An arginine on a loop was the most distinctive residue of the target site, meeting the starting binder through a salt bridge, side-chain packing and a backbone hydrogen bond. The target was the ATP synthase epsilon chain from the Parcubacteria group, and the binder was a 78-residue minibinder. All structures and outcomes described here were computed, and none was measured.

Target sequence: MNQELTFELITPDGPQFSGQAYEVMIPTPLGQIAVLPNHRPLITIISPGVISIRRHAEDSDEQLEDLASAGGVAEISGHRVRALTDSAEHAENINELKAKEALAKAQELRATAADQVSLADVTALIELNLARLKVAELKRRRHVR

Starting binder sequence: MVVTVKIYSKKLGKYLTETEIDENKSNFIALKGDYTYIINFKSPDEIAVKVEDKDDNEVEEVTEKVEDGKTYTITVEQ

Folding the sequences together gives this model.
Amino acid sequence: MNQELTFELITPDGPQFSGQAYEVMIPTPLGQIAVLPNHRPLITIISPGVISIRRHAEDSDEQLEDLASAGGVAEISGHRVRALTDSAEHAENINELKAKEALAKAQELRATAADQVSLADVTALIELNLARLKVAELKRRRHVR
Amino acid sequence: MVVTVKIYSKKLGKYLTETEIDENKSNFIALKGDYTYIINFKSPDEIAVKVEDKDDNEVEEVTEKVEDGKTYTITVEQ
């Protein structure tokens, strides 16, 4: 019985993650999706948020690897998940202070925006930086345990 | 209300996934084989695990009364 997936996360700068996993959890407009091995082919939108990876079936939530993602598209087939995102950052690479600053700037821009900016683009920035802050929070919570 | 749910599949003879679900947040969806397993709250004190086949037909639903902070194992046939 095959108990693993290959997960790839790809951005315009190339592959940012590649590895084996039992479970990949992806935020989507329909809710959080957990992809397990042997699922039929599926393509879904990735919402901005946290992508989480369980390397082994027996791993606890404290052993999950988390990435903050700008959203994109996930291709799911059999034993492979490919996430195509505009940007993504592993928890180890997140600068929490910069994420707080970027969030505040994006919120200010949304509050003062008129025809000069795309509201959708500003909302995406807010959601990405909220995802970065969530990953930083999860890293503290998982580490403390 | 937050509860922890473990899904056990009789057909596969094993646990599929474990997650915390929060009444105030989005559904949790697990994708395995030809089936989709959807966990949500039906009411403030009741959860459901729905199983859909590859054509999006509901083939099974299991419900459970729940209390905040507790863990539940939901057994599905699929």

In the starting model, the binder's third strand and its flanking loops, from N27 to G33, hydrogen-bonded along the target backbone from Q32 to that arginine, R40. The binder's second strand met target Y22 and E23. Each mutant was made from the best design so far, called the template, and compared with it.

## Mutant 1: N27->G and L31->S

Binder N27, in the loop before the third strand, shared a backbone hydrogen bond with target Q32. Binder L31, within that strand, rested against target I33, V35 and H39, and its backbone paired with target A34 and L36. The predicted effect of N27->G and L31->S on affinity was detrimental, and the template was retained.

No reliable arrangement of the complex emerged. Serine probably gave up the leucine's hydrophobic packing, and glycine may have loosened the loop, but the two effects could not be separated.

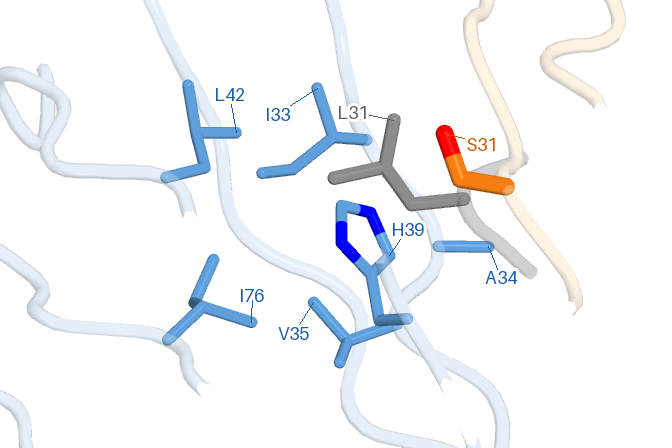
Binder L31->S near target I33, V35 and H39, with the old side chain in gray, the new one in orange and target residues in blue. Only one of the repeated predictions is pictured each time, with dashes for its possible hydrogen bonds; the text follows the consensus of the predictions, so the two can differ.

## Mutant 2: K14->M

The swap K14->M replaced a second-strand binder lysine that only grazed target Q3. Modelled engagement of the target intensified, and this mutant became the template.

M14 lay lightly against target Q3 and Y22, while the salt bridge from binder D56 to target R40 disappeared. An uncharged side chain may have suited the tyrosine's surroundings better, although such faint contacts did not fully explain the gain.

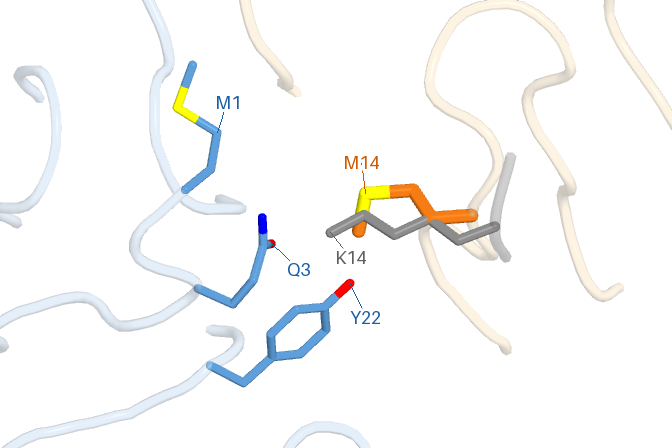
Binder K14->M beside target M1, Q3 and Y22.

## Mutant 3: L16->Y and L31->F

Aromatic residues replaced binder L16, on the second strand and hydrogen-bonded through its backbone to target Y22, and binder L31, seated against target I33, V35 and H39. The computed verdict on L16->Y with L31->F was that binding worsened greatly, and neither swap was kept.

The binder could no longer be placed with confidence. A rigid ring at position 31 may have crowded the paired strands, though the tyrosine could also have contributed.

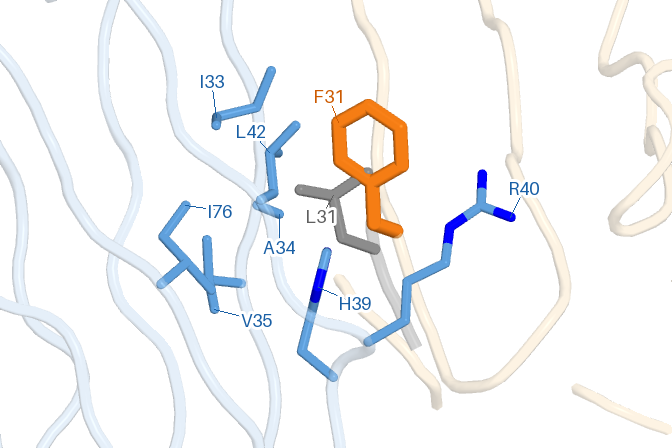
Binder L31->F among target I33, V35, H39 and L42.

## Mutant 4: L31->F and K32->I

Here L31->F, again at the target patch of I33, V35 and H39, accompanied K32->I on the same strand. Binder K32 had lain against target L36 and P37, hydrogen-bonding to target Q3 and the P37 backbone. Judged against the template, the mutant's predicted hold on the target was much looser, and it was discarded.

Its binding geometry was uncertain. Isoleucine cannot make a lysine's side-chain hydrogen bonds, which plausibly compounded any crowding by the phenylalanine.

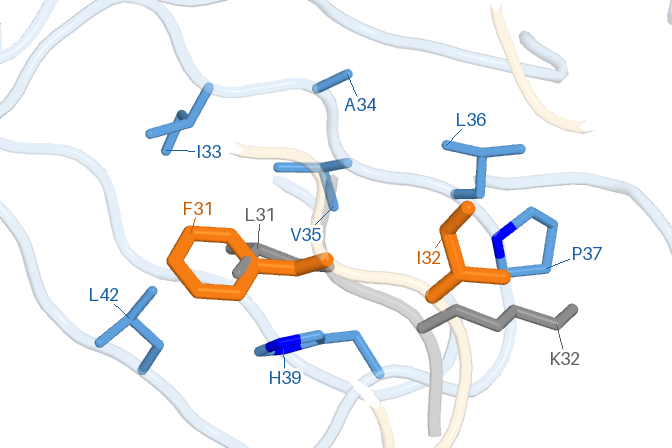
Binder L31->F and K32->I alongside target I33, V35, L36, P37 and H39.

## Mutant 5: D34->P

Binder D34, in the loop after the third strand, made only marginal contact with target R40. The prediction flagged D34->P as a possible affinity loss, so aspartate stayed.

P34 had no persistent contact with the target, and the return of the salt bridge from binder D56 to target R40 did not compensate. Proline may have strained the loop beside binder G33, or a negative charge near the arginine may have been useful.

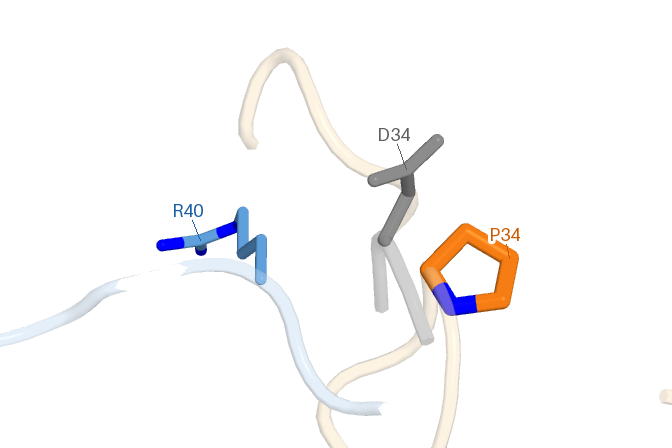
Binder D34->P near target R40.

## Mutant 6: I29->L and A30->H

On the third strand, binder I29 leaned on target L30 and I33 and paired with the backbone of target Q32 and A34. Binder A30 brushed target A34 and L36. The effect of I29->L and A30->H on computed affinity was unfavorable, and the template was unchanged.

The model gave no dependable contacts. Losing a beta-branched residue may have weakened the strand, or histidine may have been too bulky for the alanine's space.

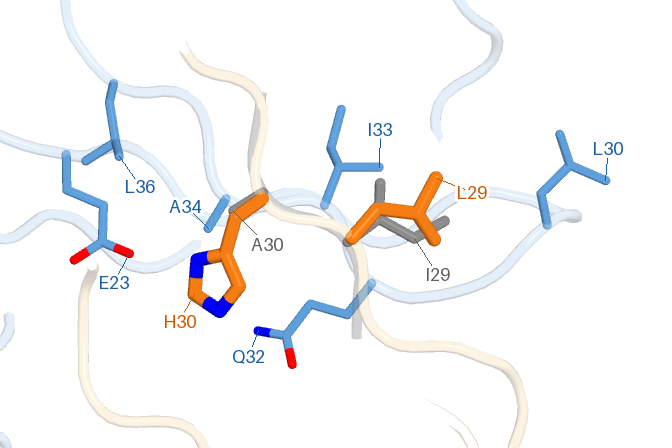
Binder I29->L and A30->H with target L30, Q32, I33, A34 and L36.

## Mutant 7: E18->F and L31->A

The swap E18->F altered a second-strand binder residue at the fringe of target R54 and D61, while L31->A shortened the side chain facing target I33, V35 and H39. Predicted engagement of the target waned sharply, and both swaps were dropped.

No well-defined complex was obtained. Alanine was probably too small to cover the hydrophobic patch, although a phenylalanine among charged residues could have carried its own cost.

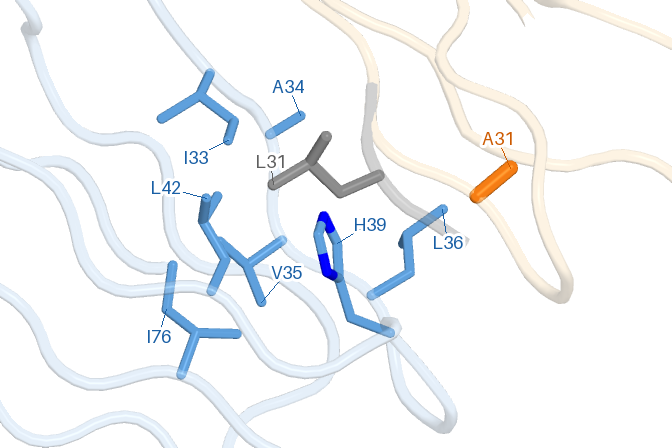
Binder L31->A facing target I33, V35, H39 and L42.

## Mutant 8: E67->D and K70->E

Neither binder E67, in a loop, nor binder K70, on the seventh strand, was in regular contact with the target. The verdict on E67->D with K70->E was that modelled binding held about steady, and the template was not replaced.

The new residues also stayed clear of the target, which probably explained why even a charge reversal made little difference.

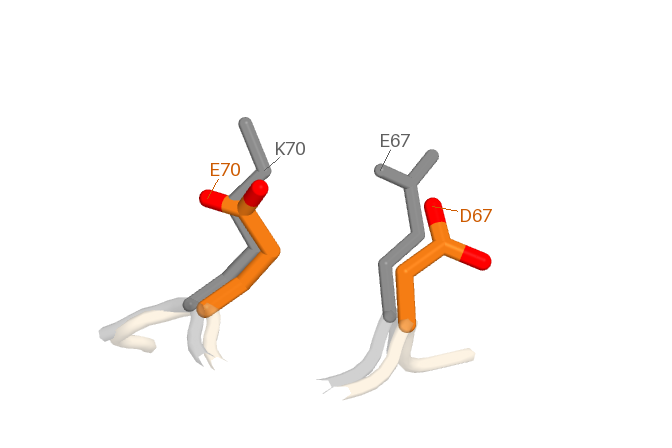
Binder E67->D and K70->E, with no target residue near enough to be drawn.

## Mutant 9: L16->Q and Y35->M

Binder L16 bonded through its backbone to target Y22, and binder Y35, on the fourth strand, just reached target H39. Relative to the template, the mutant carrying L16->Q and Y35->M was expected to hold the target far more loosely, and it was set aside.

Its position on the target was unresolved. The old contacts did not readily explain so large a loss, and either side chain may instead have supported the binder's own fold.

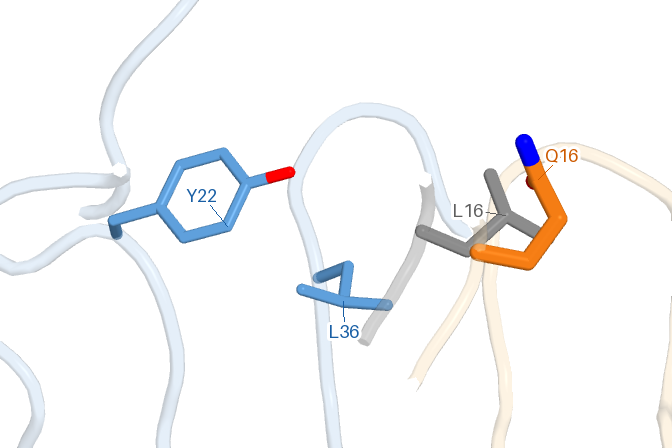
Binder L16->Q beside target Y22 and L36.

## Mutant 10: L31->K and T71->I

The swap L31->K put a charge where the binder met target I33, V35 and H39, and T71->I changed a seventh-strand residue with no lasting target contact. The pair was flagged for a possible large loss of predicted affinity and was not carried forward.

No trustworthy binding mode was found. Burying lysine against hydrophobic residues seemed the likelier cause, though an effect of I71 on the binder's fold was not excluded.

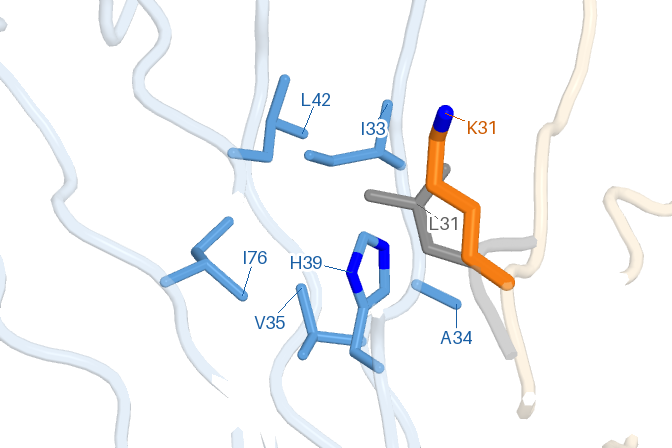
Binder L31->K among target I33, V35, H39, L42 and I76.

## Mutant 11: E18->R and S26->K

Binder E18 made glancing contact with target R54 and D61, as did binder S26, in the loop before the third strand, with target G31. The predicted effect of E18->R and S26->K on affinity was strongly beneficial, and both joined M14 in the template.

K26 hydrogen-bonded to the backbone of target P29 and settled against target G31. R18 formed a backbone hydrogen bond to target R54, despite bringing two positive charges close together. The new bonds apparently outweighed that repulsion, but neither swap could be credited alone.

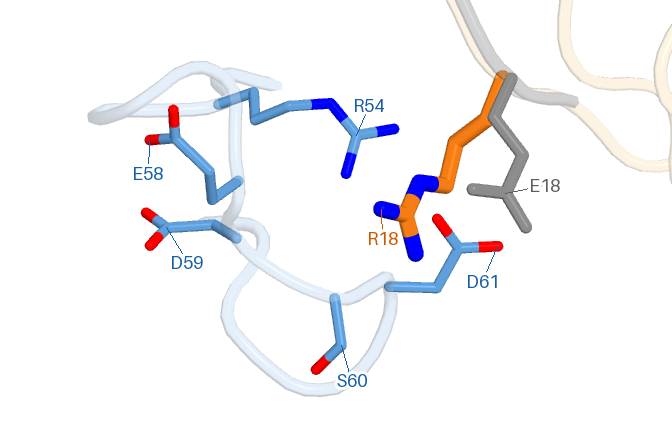
Binder E18->R near target R54, D59 and D61.

## Mutant 12: R18->F and Y35->V

The swap R18->F removed the new binder arginine beside target R54, and Y35->V removed the binder tyrosine that skimmed target H39. Computed engagement of the target fell steeply, and the template stood.

The complex was too uncertain for contacts to be assigned. Both mutants with F18 had fared badly, as had both lacking Y35, but each carried a second swap, so either change could have been responsible.

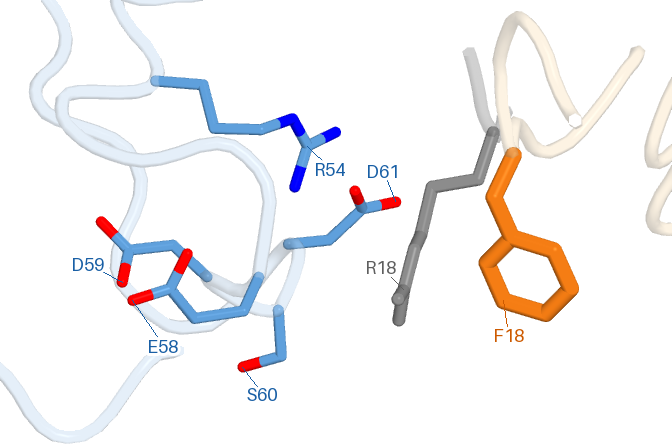
Binder R18->F near target R54, D59 and D61.

## Mutant 13: G33->Y

Binder G33, just past the third strand, shared backbone hydrogen bonds with target N38 and R40. The verdict on G33->Y was that predicted binding worsened markedly, and glycine was kept.

Y33 preserved those bonds and added packing against target N38, but binder L31 lost its contact with target I33. The larger residue may have shifted the adjoining strand, suggesting that this loop benefited from glycine's small size or backbone freedom.

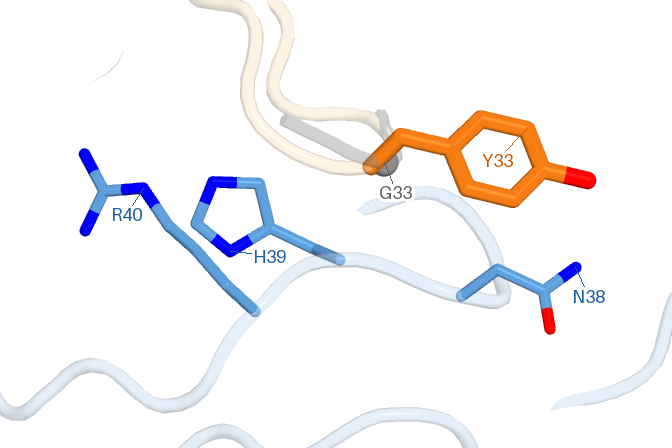
Binder G33->Y beside target N38, H39 and R40.

## Mutant 14: K26->Y and L31->M

In the template, binder K26 bonded to the backbone of target P29 and touched target G31, while binder L31 pressed on target I33 and H39. By comparison, the modelled hold of the mutant with K26->Y and L31->M was much looser, and it was rejected.

Y26 still lay against target G31 but lacked the hydrogen bond. M31 kept the leucine's contacts and also reached target L42. Elsewhere, binder M14 lost its packing against target Q3, and binder Y15 its backbone bond to target Y22. These losses may have outweighed methionine's longer reach, although each swap's share remained unknown.

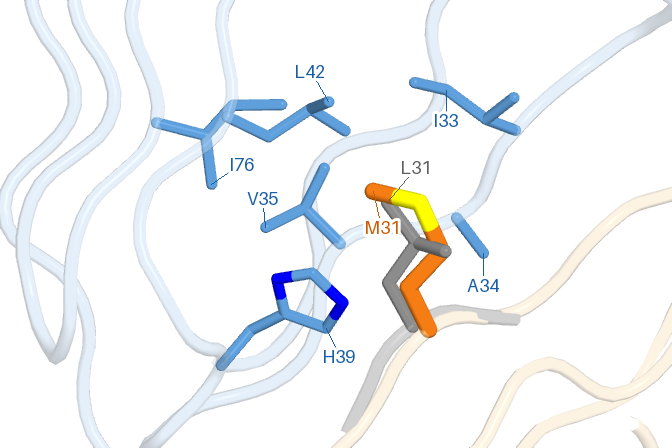
Binder L31->M with target I33, H39 and L42.

## Mutant 15: L16->F

The swap L16->F enlarged the second-strand binder residue whose backbone bonded to target Y22. It was flagged as possibly neutral for predicted affinity, and leucine remained in the template.

F16 kept that bond and gained contact with target L36. Binder G33 added a backbone bond to target P37, and binder D56 regained its salt bridge with target R40. However, binder M14 lost its packing against target Q3, and binder Y15 and K32 lost hydrogen bonds to target Y22 and P37, respectively. Gains and losses appeared to cancel.

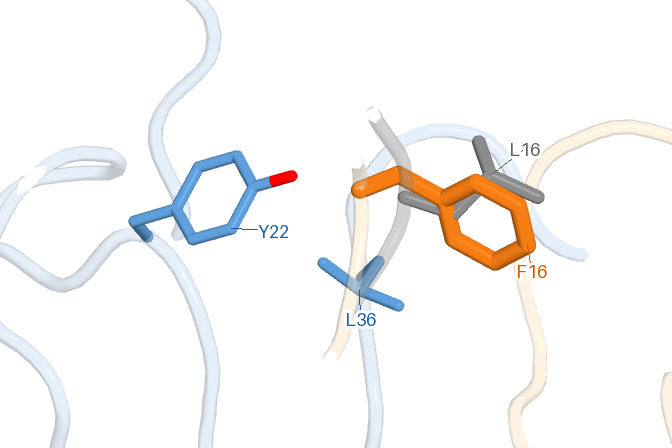
Binder L16->F beside target Y22 and L36.

## Mutant 16: N27->P and E58->L

Binder N27 paired with the backbone of target Q32, whereas binder E58, in another loop, had no stable target contact. The effect of N27->P and E58->L on computed affinity was beneficial, and this mutant became the template.

P27 retained the backbone bond, and L58 stayed off the interface, so their contacts did not explain the gain. Proline may have stiffened the entry to the third strand, consistent with the loss when glycine stood there, but neither swap at position 27 was examined alone.

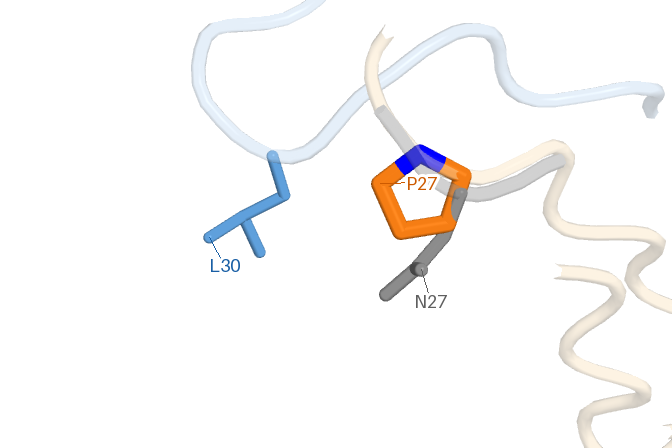
Binder N27->P near target L30.

## The resulting design

Mutant 16 was the best design overall and was predicted to bind far better than the starting binder. It carried K14->M, E18->R, S26->K, N27->P and E58->L, and its interface was modelled with confidence.

Final binder sequence: MVVTVKIYSKKLGMYLTRTEIDENKKPFIALKGDYTYIINFKSPDEIAVKVEDKDDNLVEEVTEKVEDGKTYTITVEQ

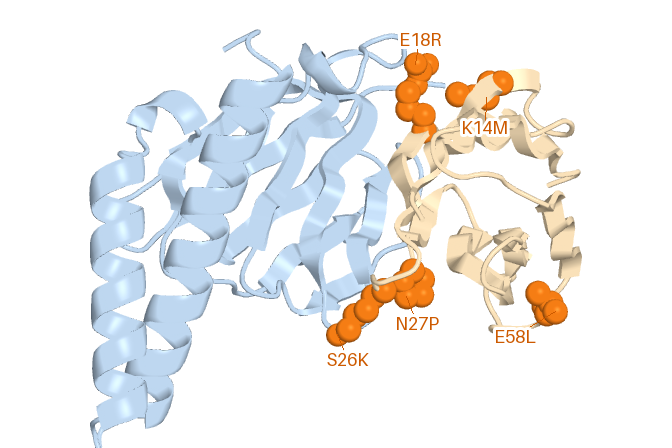
The whole final complex, with the target in pale blue, the binder in pale orange and side chains that differ from the start as orange spheres.

The predictions favored a binder strand paired with the target backbone from Q32 to L36 and lined with hydrophobic side chains. Binder F28 covered target M25, Q32 and A34, binder I29 met target L30 and I33, and binder L31 met target I33 and H39. Leucine appeared the safest choice at 31, since every mutant replacing it fared worse, although always alongside another swap. Beyond it, the favored binder residues were a hydrogen-bonding lysine at 32, glycine at 33 and aspartate at 34.

Around this core, the predictions favored binder methionine at 14, arginine at 18 together with a lysine at 26 that reached the target backbone, and proline at 27 together with leucine at 58. A salt bridge to target R40 was dispensable. They disfavored a bulky ring at binder position 33 and proline at 34 and, less certainly, small, charged or aromatic residues at 31, phenylalanine at 18 and the loss of Y35.